Side-chain substitutions in a nanobody against an MmcQ/YjbR family protein

The target is a bacterial MmcQ/YjbR family DNA-binding protein.

Target sequence: MNAKEFRDALVKIMPGYSWTVHKTPKGFTYLSATGVQSSGFNRLSTLAVVRREKDGVVTFEAKSAGYGARAKWLHVYTDVTLAKALRGLQDYYDYMANTYGGHARALQNARKASGEVAA

Starting nanobody, numbered sequentially along the chain: QVQLQESGGGLVQPGGSLRLSCAASGFTFSDSAMSWVRQAPGEGREWVSSIDYDEGDTYYADSVKGRFTIARDNVKNTLYLLMDSLKSDDTAVYYCAKIDFKYNDSDYDIYWGQGTQVTVSS

Computed backbone of the complex, before any changes:
Amino acid sequence: MNAKEFRDALVKIMPGYSWTVHKTPKGFTYLSATGVQSSGFNRLSTLAVVRREKDGVVTFEAKSAGYGARAKWLHVYTDVTLAKALRGLQDYYDYMANTYGGHARALQNARKASGEVAA
Amino acid sequence: QVQLQESGGGLVQPGGSLRLSCAASGFTFSDSAMSWVRQAPGEGREWVSSIDYDEGDTYYADSVKGRFTIARDNVKNTLYLLMDSLKSDDTAVYYCAKIDFKYNDSDYDIYWGQGTQVTVSS
């Protein structure tokens, strides 16, 4: 896979990001890219993806940052296909959103249980 | 435990075709991305191809692109490599591989089969 093929795959899987494929330093064979999604001046999401070959295995490492231009990396997922690496990030955040939703519902239900029936 | 068994290798003339199979057990095959890797005598391992769990995304090394096709049958828990237009440079032992990644780390474990020999000889 060359840099053009890497970019084309990223755009196909995640077309909602503006992708930059970085130049690989001389003597290195990895591919790396940064994807940015913004609304006006606000950085909503940053993804970083690296393709490496090691021990006869090609891997894709995908990272996502929190909200804002200087946000730290929140989660990393690695797999042997680009789609699976990016899906792993999405599945993690879907799981976390559901988990936090459950915590919020538990708090709300505790208020209802202590003050049963307003109507 | 992960078990992988390759088959379908053999001796073939240049320009010939072969179909490799990998029977998988001991894990949920339909949820796993899979790879083919080859090793020629006296050389390191070379990645050949990878496939996502739903046949949606396939990836090929530049050396095999347009000649090899990776496929899977999730009912039979079998991975395939269809090799066309074979060249002498394709002579190698071919392994199917499952890679398990460690949490939040670039470290991983590789599960290999025993391999199947492909020899392309004029």

All structures and effects on binding described here are computed rather than measured, and reflect how a predictive model judges the interface.

The first round makes the substitution Asp52Leu in the nanobody's CDR2, and the modelled interaction becomes far weaker. Asp52 rests against target Thr81, whereas the leucine variant cannot be placed reliably on the target. A greasy, branched side chain may be a poor partner for the threonine hydroxyl. The starting sequence remains the working design.

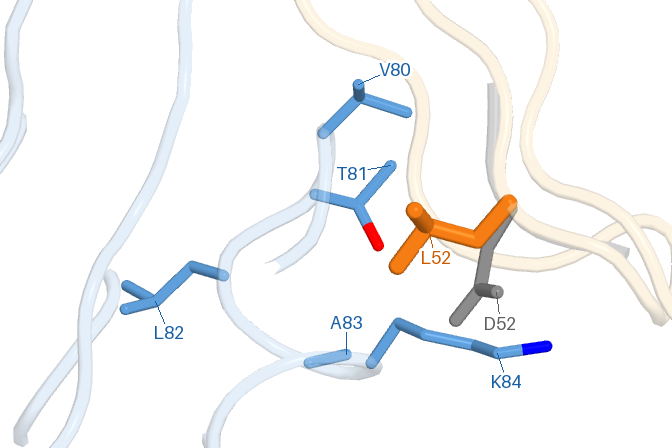
Asp52Leu laid onto the earlier pose near target residues Val80 to Lys84, with the old side chain gray, the new one orange and target residues blue. Each close-up shows one of several predicted models, with close polar atoms joined by dashes; a bond that most other predictions lack is treated as absent in the text.

Round two tries Ala33Leu in CDR1, which also greatly weakens the predicted interaction. The alanine methyl group just grazes target Asp79, Val80 and Thr81, and with leucine no dependable complex emerges. There is probably too little room for three more carbons, and alanine stays.

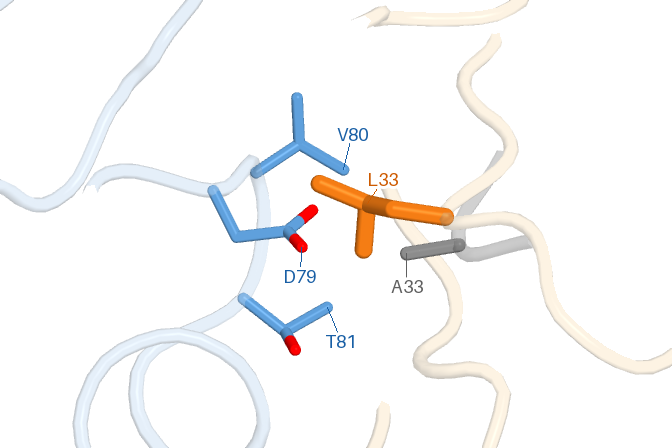
Ala33Leu laid onto the earlier pose beside target Asp79, Val80 and Thr81.

With Tyr53Asn in CDR2, the modelled interaction gets stronger. The tyrosine ring lies against target Lys84, which asparagine only brushes. Elsewhere, the nanobody's framework gains a hydrogen bond between the backbones of Arg45 and target Gly56, and its Trp112 meets target Val57. Removing the bulky ring may let the nanobody settle more comfortably. Asn53 enters the working design.

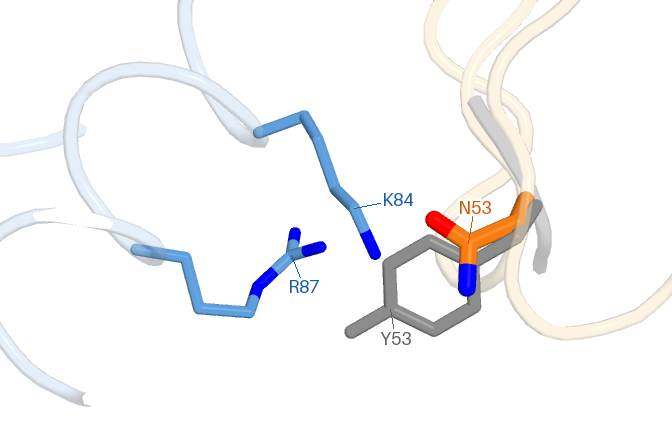
Tyr53Asn with target Lys84 and Arg87.

Round four repeats Asp52Leu, now alongside Asn53, and predicted binding is again much weaker. Aspartate still touches target Thr81, while leucine leaves the binding geometry uncertain. The earlier loss therefore seems unrelated to the neighbouring tyrosine. Asp52 is retained.

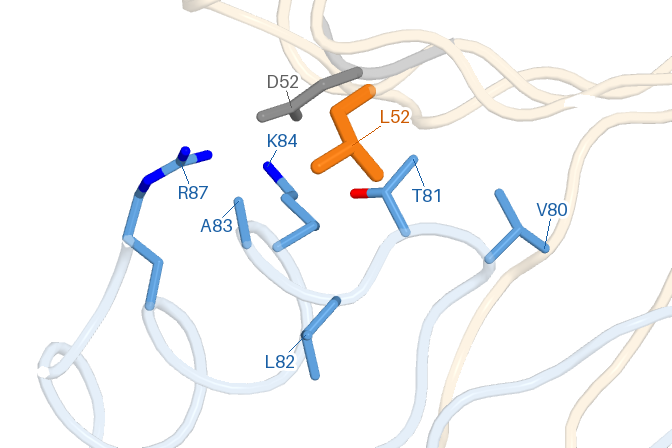
Asp52Leu laid onto the earlier pose near target Val80 to Lys84 and Arg87.

Next comes Ser35Asp in CDR1, and the modelled interaction weakens sharply. Serine makes glancing contact with target Val80, and the aspartate variant has no trustworthy placement. A likely cause is the cost of stripping water from a carboxylate beside a hydrophobic valine. The substitution is dropped.

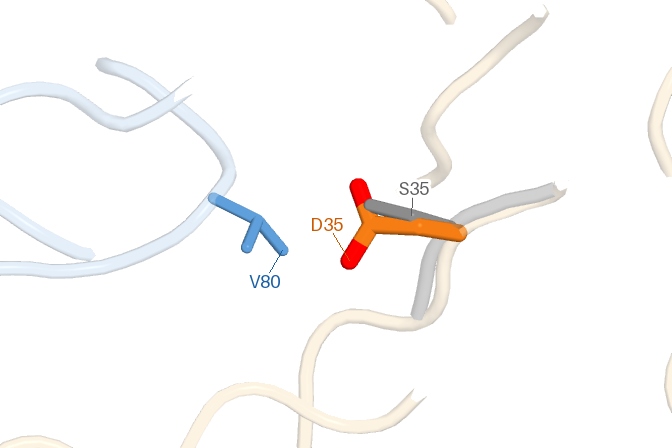
Ser35Asp laid onto the earlier pose beside target Val80.

Round six turns to CDR3 with Ile99His, giving a weaker modelled interaction. In the working design, isoleucine lies along target Thr78, Asp79 and Val80. Histidine keeps Val80 but exchanges the other two for Val57. Nanobody Phe101 and Tyr103 gain contacts, while Trp112 loses target Val57. The flat, polar ring appears to fit this site less well than an aliphatic side chain, and Ile99 stays.

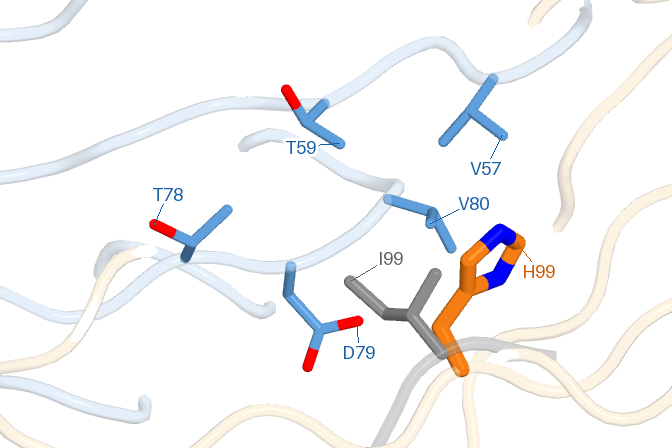
Ile99His among target Val57, Thr59, Thr78, Asp79 and Val80.

Asn53Ser, in round seven, leaves predicted binding about the same. Serine forms a hydrogen bond to target Lys84, where asparagine makes only faint contact. Such a bond may bring little net benefit because both partners can bond to water instead. The working design keeps Asn53.

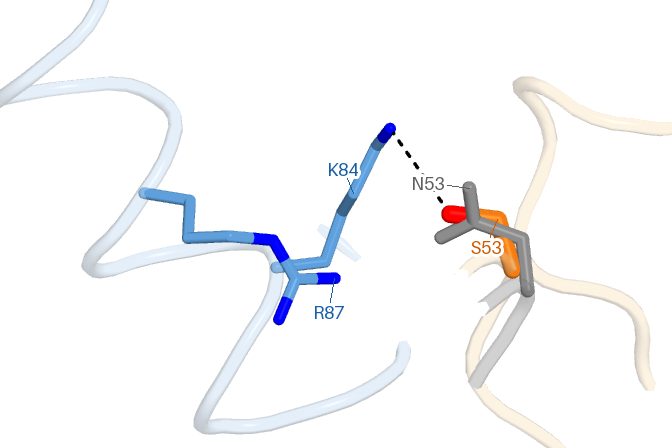
Asn53Ser with target Lys84 and Arg87.

In round eight, Ile99Glu makes the modelled interaction far weaker. Isoleucine contacts target Thr78, Asp79 and Val80, but the glutamate variant finds no convincing pose. Its negative charge would lie near both an aspartate and a valine, so repulsion and loss of hydration are plausible penalties. It is not carried forward.

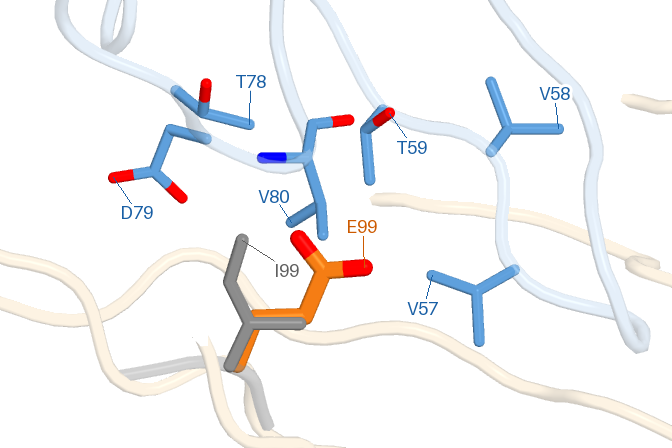
Ile99Glu laid onto the earlier pose near target Val57 to Thr59 and Thr78 to Val80.

Asp52Ser follows, with a large fall in predicted binding. The complex in which Asp52 meets target Thr81 is no longer reliably predicted. Since a small polar residue fails as leucine does, bulk and hydrophobicity cannot be the whole explanation. The position seems to need the carboxylate's particular reach or charge, and it remains aspartate.

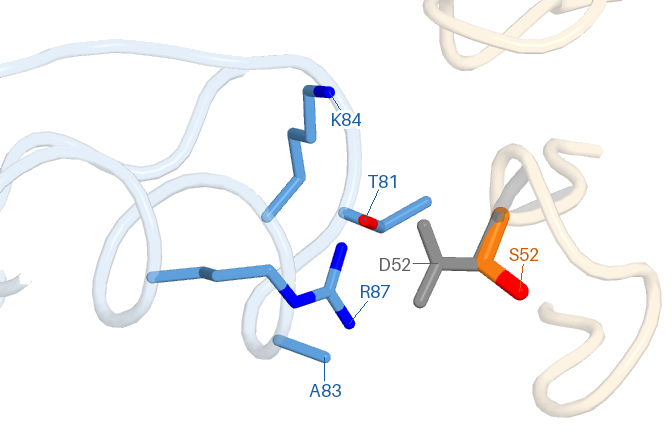
Asp52Ser laid onto the earlier pose near target Thr81, Ala83, Lys84 and Arg87.

Round ten introduces Asn53Glu, and the modelled interaction is essentially unchanged. Unlike asparagine, glutamate lies firmly against target Lys84 and forms salt bridges with it and Arg87. Yet asparagine, serine and glutamate all fare alike, which suggests that being rid of tyrosine matters more than any bond its replacement makes. Asn53 stays.

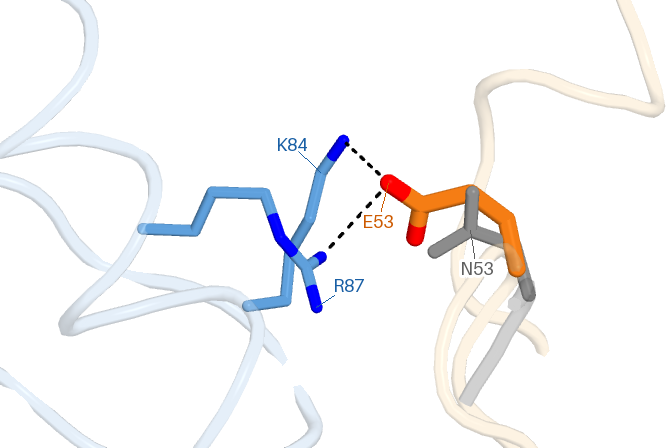
Asn53Glu with target Lys84 and Arg87.

Met34Tyr in CDR1 likewise makes little difference to predicted binding. Methionine skims target Val80, and tyrosine has no persistent contact with the target. Nanobody Asn53 gains a hydrogen bond to target Lys84, and Ala33 moves against target Val80, but the backbone bonds made by nanobody Asp31 and Arg45 disappear. These changes may roughly cancel, and Met34 is kept.

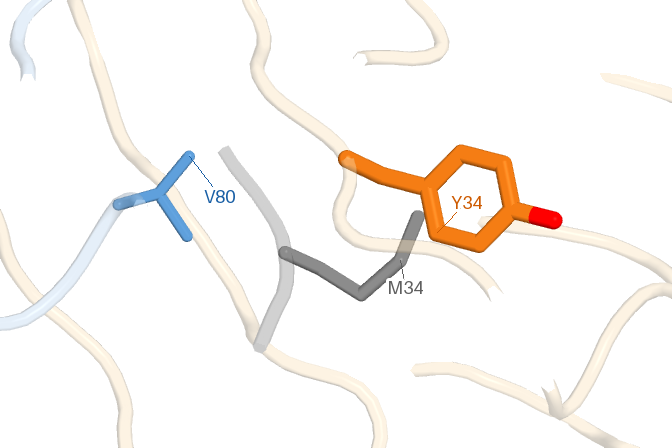
Met34Tyr with target Val80.

Round twelve makes Asp105Ser in CDR3, and the modelled interaction strengthens. Aspartate has no lasting contact with the target, whereas the backbone of Ser105 hydrogen-bonds to target Thr78. Nanobody Asp57, Tyr59 and Phe101 also gain contacts with target Ala83, Leu82 and Thr59, respectively, although Trp112 loses target Val57. Removing the charge may help the loop approach the target's strand. Ser105 joins Asn53 in the working design.

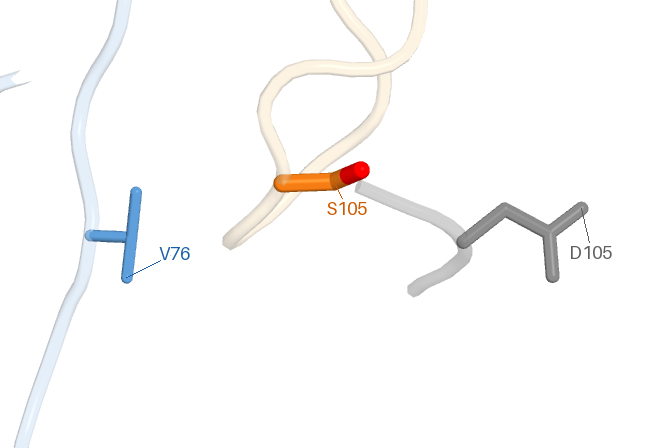
Asp105Ser near target Val76, with the old binder laid onto the new pose.

With Phe101Tyr in CDR3, predicted binding holds roughly level. Phenylalanine spans target Thr59, Thr78, Asp79 and Val80, while tyrosine leans on Tyr77 instead. The backbone bond to target Gly56 passes from nanobody Arg45 to Trp47. The original ring contacts thus appear replaceable, but with no gain, Phe101 stays.

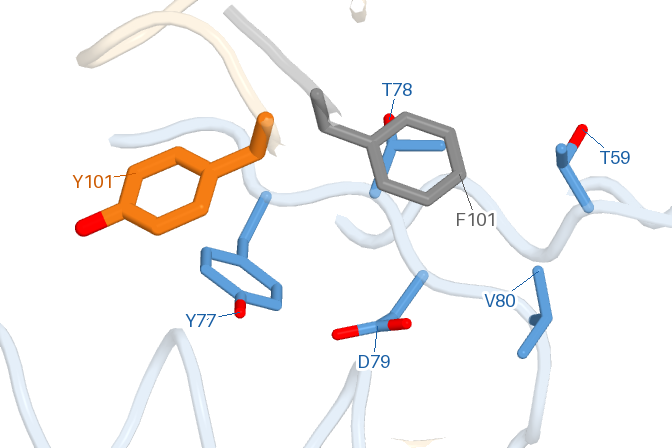
Phe101Tyr with target Thr59 and Tyr77 to Val80.

Round fourteen applies Ala33Leu to the current working design, and the modelled interaction is once more far weaker. Alanine lightly touches target Asp79, Val80, Thr81 and Lys84. Leucine presses against Val80, but nanobody Asp31 loses its backbone bond to target Lys84, and Trp47 loses contact with target Val58. This fits the idea that a larger residue pushes the partners out of alignment. Ala33 is retained.

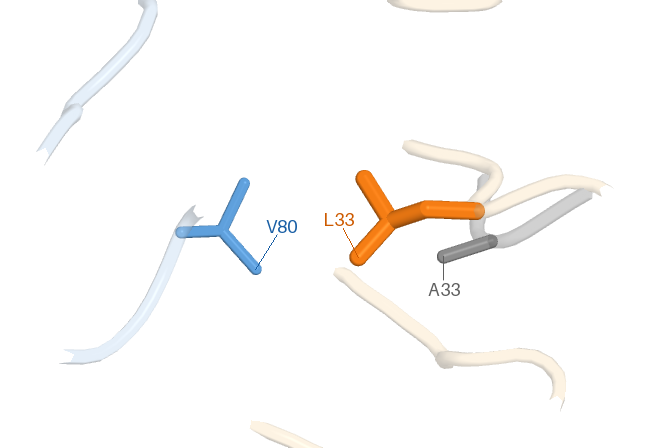
Ala33Leu beside target Val80, with the old binder laid onto the new pose.

Tyr59Phe in CDR2 weakens the predicted interaction. Tyrosine nestles among target Met1, Phe60, Thr81 and Leu82, and hydrogen-bonds to the backbone of Leu82 and Ala83. Phenylalanine, lacking the hydroxyl, loses those bonds and keeps only Met1 and Thr81. The hydroxyl probably anchors the ring at the start of the target helix, where backbone amides lack partners within the helix. Tyr59 stays.

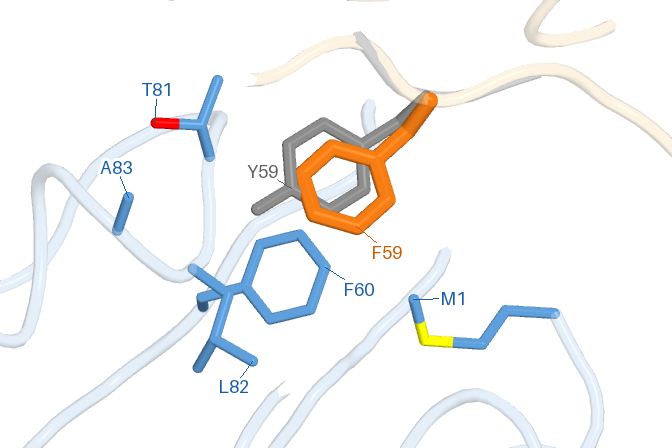
Tyr59Phe among target Met1, Phe60, Thr81, Leu82 and Ala83.

In round sixteen, Phe101Ser yields a stronger modelled interaction. Serine gives up the ring's contacts with target Thr59, Asp79 and Val80, sits against Tyr77 and Thr78, and hydrogen-bonds to the Thr78 backbone. Nanobody Ala33 also draws closer to target Thr81 and Lys84. Tyrosine at position 101 reaches target Tyr77 without benefit, so the smaller size and the new bond are likelier explanations. Ser101 is carried forward.

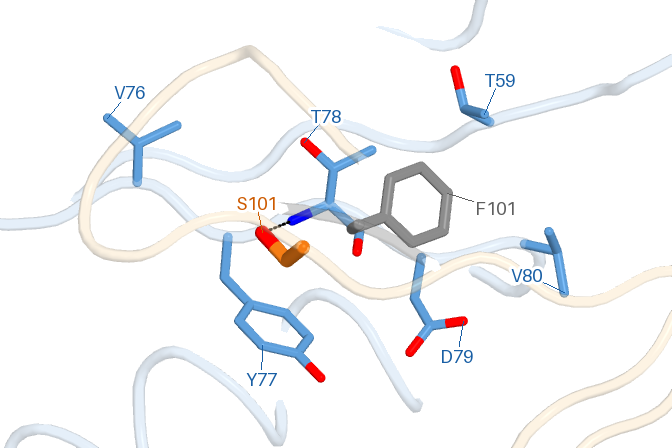
Phe101Ser with target Thr59 and Val76 to Val80.

Round seventeen tests Ile99Arg, and the modelled interaction gets much weaker. Arginine keeps isoleucine's contacts with target Thr78 and Asp79 and bonds to the Thr78 backbone, but loses Val80. Hydrogen bonds from nanobody Asp52 to target Thr81 and from nanobody Asn104 to target Val76 also vanish. Together with histidine and glutamate, this points to a site suited to a compact hydrophobic residue. Ile99 remains.

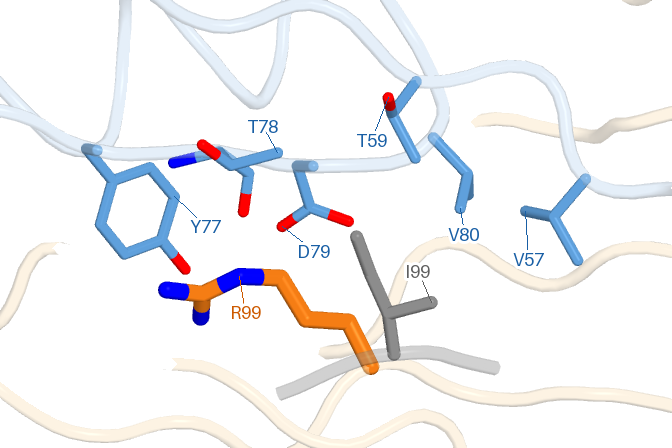
Ile99Arg among target Val57, Thr59 and Tyr77 to Val80.

The best design overall combines Tyr53Asn, Phe101Ser and Asp105Ser. Its interface is predicted with confidence, and its modelled interaction is far stronger than that of the starting nanobody.

Final sequence: QVQLQESGGGLVQPGGSLRLSCAASGFTFSDSAMSWVRQAPGEGREWVSSIDNDEGDTYYADSVKGRFTIARDNVKNTLYLLMDSLKSDDTAVYYCAKIDSKYNSSDYDIYWGQGTQVTVSS

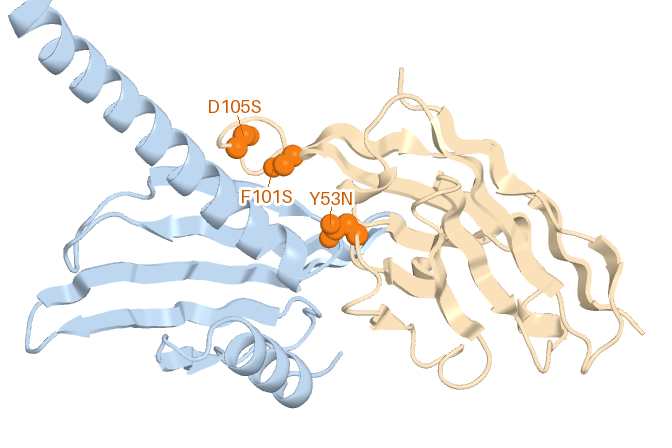
The final complex, with the target pale blue, the nanobody pale orange and the side chains changed by Tyr53Asn, Phe101Ser and Asp105Ser as orange spheres.

The predictions favor a binder that fits closely around the target segment from Thr78 to Lys84. On the nanobody, this means a small alanine at 33, aspartate at 52 to bond with target Thr81, tyrosine at 59 with its hydroxyl reaching the helix backbone, and hydrophobic isoleucine at 99 against target Val80. Serines at 101 and 105 suit the stretch of CDR3 that follows the target strand, while position 53 accepts asparagine, serine or glutamate. Framework Val37, Trp47 and Trp112 cover target Gly56 to Val58, though no substitution tests their contribution.

The predictions disfavor bulk at binder position 33, a negative charge at 35 or 105, polar or charged residues at 99, and loss of the carboxylate at 52 or the hydroxyl at 59. Aromatic rings at 53 and 101 do less well than smaller polar side chains, and extra bonds from position 53 to target Lys84 or Arg87 bring no clear predicted gain.